# Designing a nanobody against an AbrB-family regulator

The target is an AbrB-family transcriptional regulator from Peptococcaceae, or possibly one domain of it.

Target sequence: MKATGVVRRIDDLGRVVIPKEIRRTLRINNADPLEVFVDGKGKVILKKYEPIQDLSKYAKEYAASLFESLGRKTFICDEENIIAAAGIPAKQSMNKDISDDIKSLIKRDEPTLERDKIVIEGGERFPYILVTPVKLNEHSVGAIIMIADEEMGGLEINLTKTAANFLAKQLH

Starting nanobody, numbered sequentially like the target: EVQLVESGGGLVQAGGSLRLFCAASGFTVSDYNMAWLRQAPGKRREWVALIYSDGNTYYADSVKDRFTISRDNAKNTVSLQMNSLKPEDTAIYFCARDGGFRYDLWGQGTQVTVSS

All structures here are computed rather than measured, so read every effect on binding as a prediction.

## CDR3 and the neighboring loops

Q: What does G99S, in the binder's CDR3, do to the starting design?

A: It is predicted to strengthen binding greatly, and this mutant becomes the parent. The starting design has no reliable placement on the target, whereas the mutant settles with a backbone hydrogen bond from S99 to target Q92. Serine is less flexible than glycine, so it may help by steadying the loop.

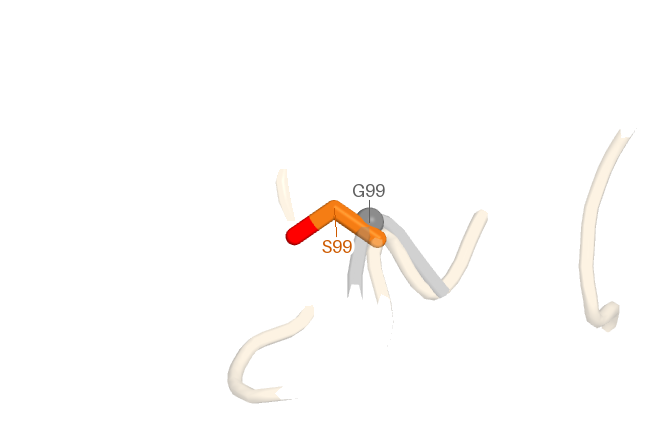
Close-up of G99S, with the old residue gray and the new one orange; target residues, blue in other close-ups, are too distant to appear. Throughout, dashed lines are the polar contacts of just the one model drawn; only those that persist from model to model count as bonds in the text.

Q: How does the CDR3 substitution F101H compare with this parent?

A: It ranks far lower. F101 lies against target F75, I88, Q92, I120, E124, F126 and I147, a largely hydrophobic patch. With histidine, the binder cannot be placed with confidence. The smaller, more polar ring is probably a poor match for this surface.

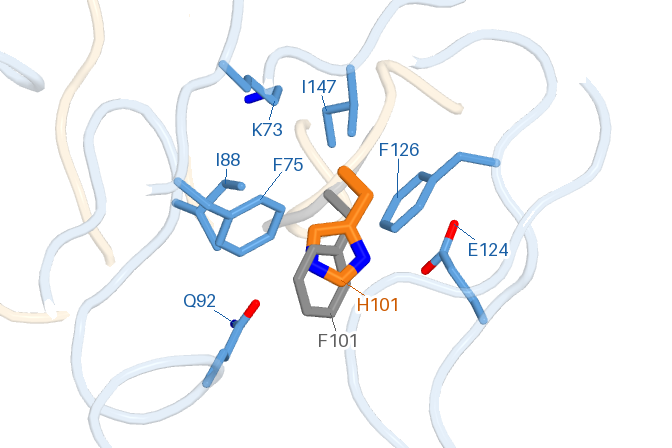
F101H with target residues including F75, I88, F126 and I147.

Q: What follows from N33L/Y103F, in CDR1 and CDR3?

A: The pair is strongly disfavored by the calculation. In the parent, N33 only grazes target P89, as Y103 does target K73. Both substitutions remove polar groups, and no dependable complex emerges. Such faint contacts do not explain the loss, and neither substitution can be blamed alone.

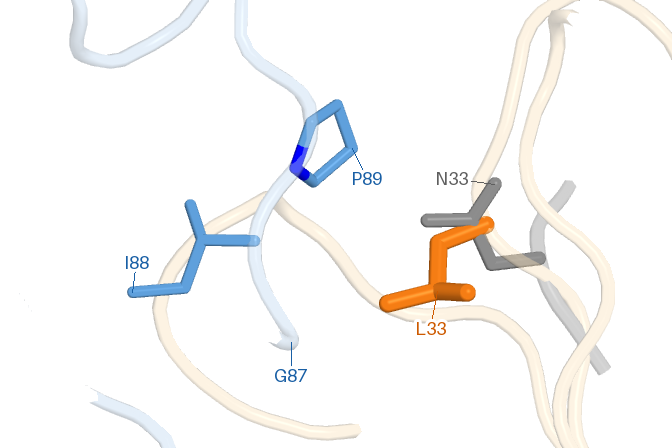
N33L beside target G87, I88 and P89.

Q: R102H replaces a long, charged CDR3 side chain with a compact ring. What is the effect?

A: It is expected to enhance affinity, making G99S/R102H the parent. R102 forms a salt bridge with target E124. H102 instead hydrogen-bonds to target E124 and D149 and rests against E124 and F126. The ring seems to suit a spot that offers both acidic partners and an aromatic surface.

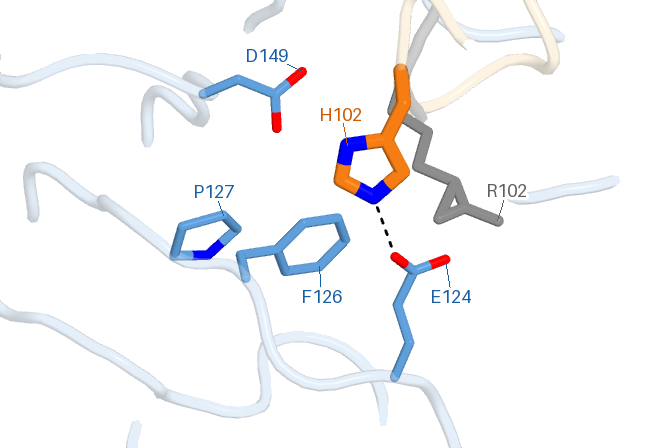
R102H with target E124, F126, P127 and D149.

Q: How does F101W, a larger aromatic residue in CDR3, fare?

A: Binding is predicted to weaken sharply. Tryptophan keeps the contacts with target F75, I88, I120 and F126 and adds E124, but loses Q92 and I147. The binder also gives up the S99 hydrogen bond and the packing of H102, suggesting that the extra bulk displaces its neighbors.

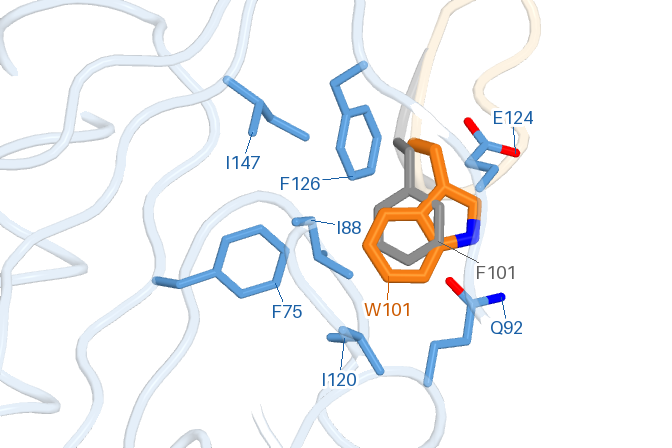
F101W among target F75, I88, Q92, I120, E124, F126 and I147.

Q: What happens when G100N adds an amide side chain to CDR3?

A: The mutant ranks far below the parent. N100 preserves glycine's backbone hydrogen bond to target K73 and adds contacts with target P89 and Q92, but the bond from binder S99 to Q92 disappears. In this parent, making room for the side chain may disturb the loop.

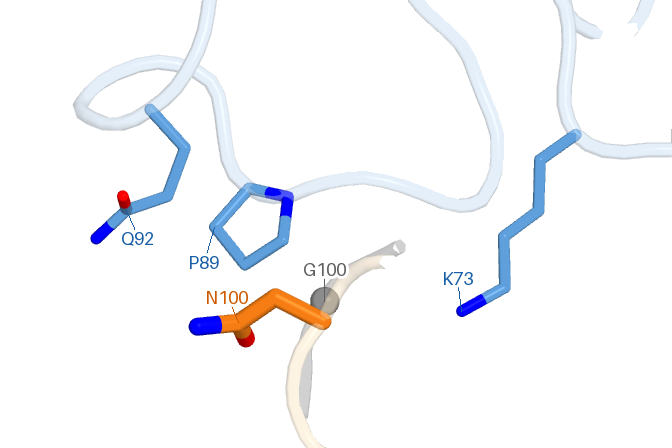
G100N with target K73, P89 and Q92.

Q: What does F101H do now that the parent carries H102?

A: It is again expected to reduce affinity greatly. Phenylalanine's contacts with target F75, I88, Q92, I120, F126 and I147 give way to an uncertain placement of the whole binder. The same result in two parents supports the inference that this patch prefers a nonpolar ring.

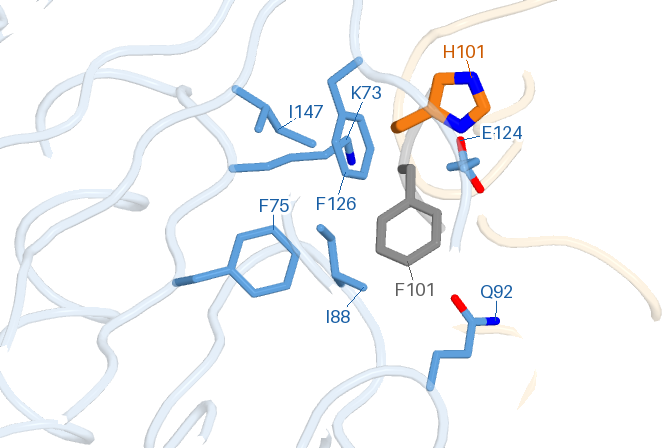
F101H shown with target K73, F75, I88, Q92, E124, F126 and I147.

Q: S53D puts a negative charge in CDR2. How does it compare?

A: Predicted binding is essentially unchanged, and the parent stays. Neither serine nor aspartate makes a lasting contact with the target, which probably explains why the charge matters so little.

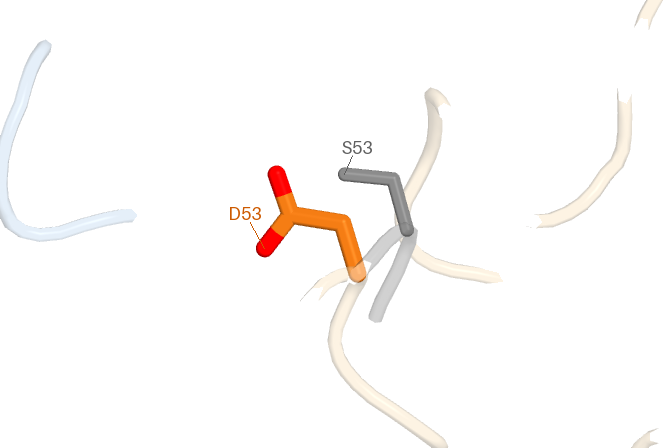
S53D, with no target residue near enough to draw.

Q: What about a negative charge in CDR3, through G100D?

A: The calculation strongly disfavors it. G100 makes a backbone hydrogen bond to target K73, but the mutant has no well-defined binding position. Losing glycine may strain the loop, and a carboxylate may be unwelcome near target I88 or E124, though there are no contacts to confirm either idea.

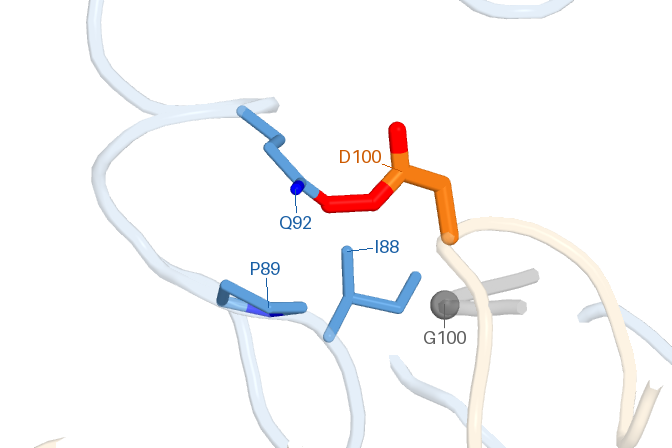
G100D near target I88, P89 and Q92.

Q: Where does S99R, a long and positive CDR3 side chain, rank?

A: It is about level with the parent, which keeps S99. Arginine makes the same backbone hydrogen bond to target Q92. Binder F101 gains contact with target E124 as H102 loses it, and binder R44 loses its salt bridge to target E156. That two such different residues serve equally suggests that position 99 acts mainly through its backbone.

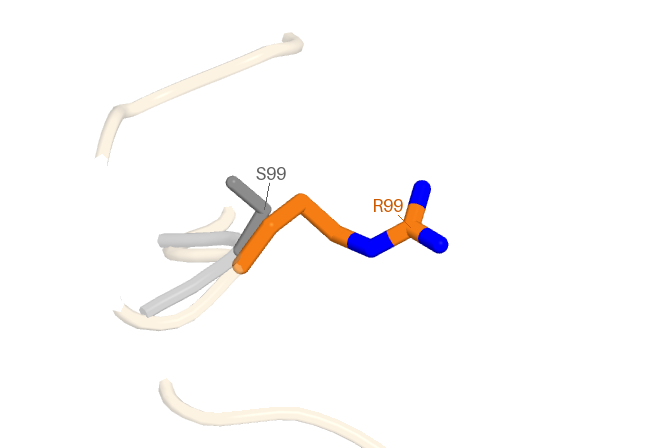
S99R, with no target residue within drawing range.

## CDR2 and its interplay with CDR3

Q: What is the result of Y52L/G100N, spanning CDR2 and CDR3?

A: The pair is predicted to strengthen binding, and both substitutions join the parent. Y52 hydrogen-bonds to the backbone of target I88, whereas L52 nestles against the nonpolar G87, I88 and P89 loop. N100 retains the backbone bond to target K73, touches I88 and hydrogen-bonds to E124.

The binder also shifts, bringing its N33, L50 and Y58 against target P89, G87 and A64, respectively. Binder R44 leaves both a like-charged neighbor, target R72, and a salt-bridge partner, E156, while binder D61 stops packing against target E68. Since G100N alone ranks far lower in the same parent, Y52L makes the difference, perhaps by allowing a pose that accommodates asparagine. Whether leucine needs N100 is untested.

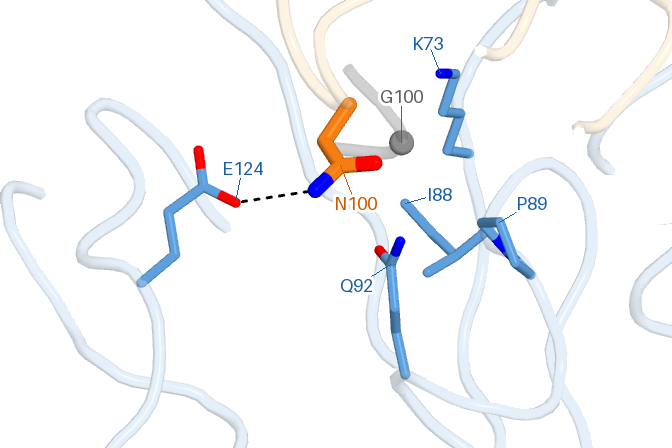
G100N with target K73, I88, P89, Q92 and E124.

Q: L52M exchanges one hydrophobic CDR2 residue for another. What follows?

A: Affinity is expected to fall steeply. Methionine touches target G87, I88 and P89 just as leucine does, so its own contacts do not explain the result. Elsewhere, binder Y58, K64 and N100 lose packing against target G87, E68 and I88, respectively, although F101 gains target I88 and I147. Branched leucine may seat the surrounding interface better than flexible methionine.

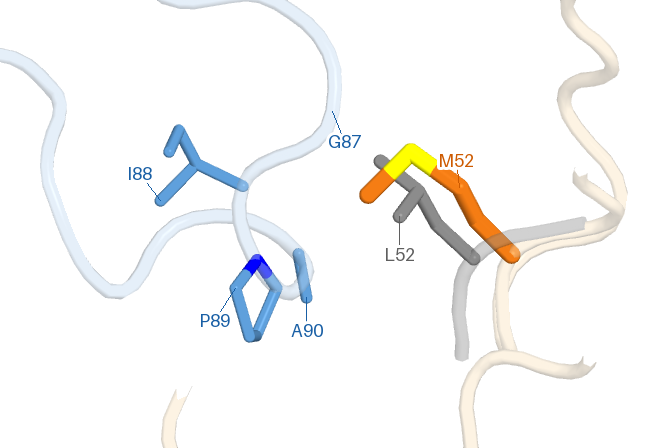
L52M beside target G87, I88, P89 and A90.

Q: How does L50Y/H102Y, with new tyrosines in CDR2 and CDR3, fare?

A: It ranks far lower. In the parent, L50 lies against target F67 and G87, while H102 now only brushes target D149. The mutant adopts a different pose, with Y50 against target G154 and N158, hydrogen-bonding to the latter, and Y102 skimming target L155. Tyrosine may be too large for leucine's place, but the two effects cannot be separated.

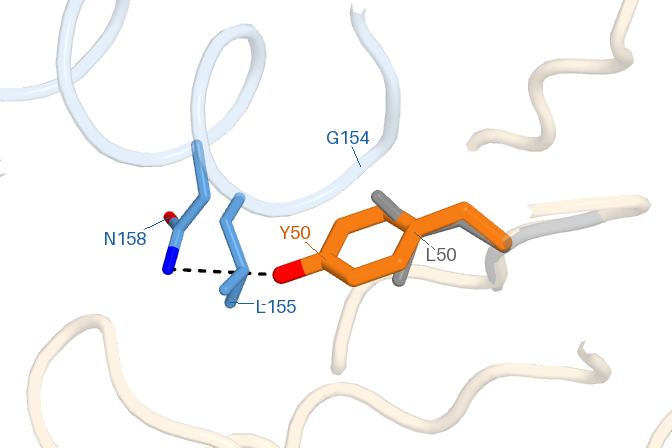
L50Y, with the old binder laid onto the new pose beside target G154, L155 and N158.

Q: What do the CDR2 substitutions L52M/Y58F do together?

A: They are predicted to weaken binding greatly. M52 touches target I88 and P89 but misses G87. Y58 spans target A64, F67, E68, A86 and G87, whereas F58 reaches only F67 and E68. Binder N33, K64 and N100 also lose packing, though F101 gains some and H102 hydrogen-bonds to target E124. Because L52M alone is strongly disfavored, the cost of removing the tyrosine hydroxyl is unclear.

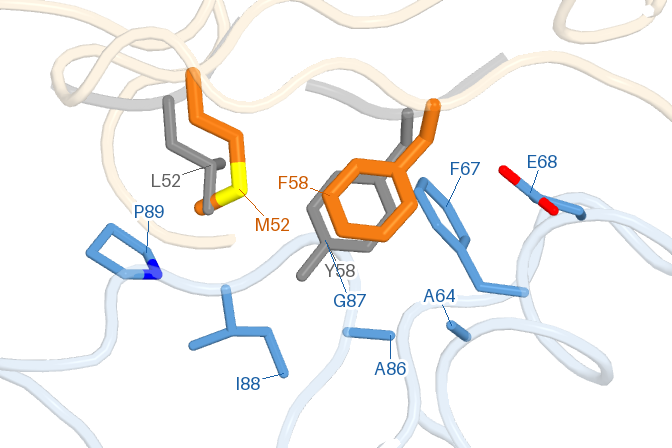
L52M/Y58F with target A64, F67, E68 and A86 through P89.

Q: What is the effect of L52A/Y59N, which shrinks two CDR2 side chains?

A: This mutant is heavily disfavored by the calculation. Alanine loses leucine's hold on target G87, I88 and P89, while N59 preserves tyrosine's backbone hydrogen bond to target E68. Binder F101 gains packing, but Y58 and K64 lose some, and N100 loses its bond to target K73. The contacts point toward alanine being too short, although Y59N may contribute.

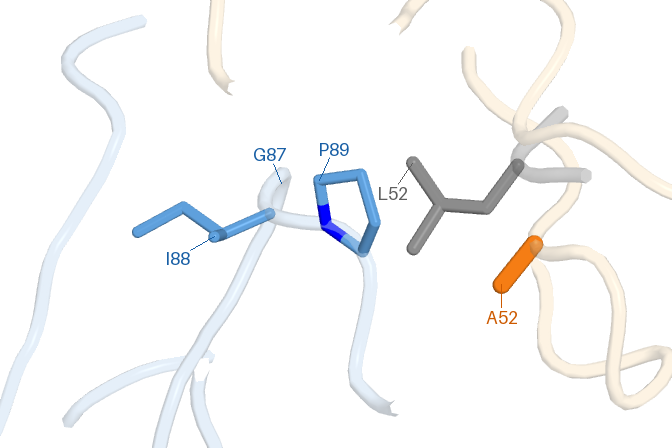
L52A beside target G87, I88 and P89.

## The whole interface

The best design is Y52L/G99S/G100N/R102H. It ranks far higher than the start and has a confidently predicted interface.

Final sequence: EVQLVESGGGLVQAGGSLRLFCAASGFTVSDYNMAWLRQAPGKRREWVALILSDGNTYYADSVKDRFTISRDNAKNTVSLQMNSLKPEDTAIYFCARDSNFHYDLWGQGTQVTVSS

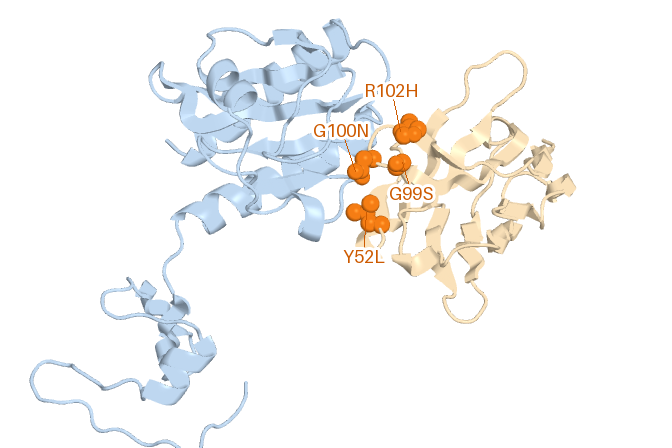
The final complex, with the target pale blue, the binder pale orange and side chains that differ from the start as orange spheres.

## What the target wants from a binder

The predictions favor a nonpolar CDR2 surface, with binder L50, L52 and Y58 covering the target helix around F67 and the loop from G87 to P89. Shape appears to matter, since even methionine ranks far below leucine at position 52. The framework extends this surface: W47 lies against target F67, E68 and G71. Around it, binder R44, K64 and D98 form salt bridges with target E150, E68 and K73, respectively, though these positions are untested.

In CDR3, the predictions favor serine over glycine at 99, with arginine comparable where tried, and phenylalanine at 101, which finally rests on target E124, F126 and P127. Asparagine at 100 is favored only alongside L52. Histidine outranks arginine at 102, although its contacts fade after the pose shifts.

The calculations argue against histidine or tryptophan at 101, aspartate at 100 and methionine at 52. N33L/Y103F, L50Y/H102Y and L52A/Y59N are also disfavored, but the evidence applies only to each pair as a whole.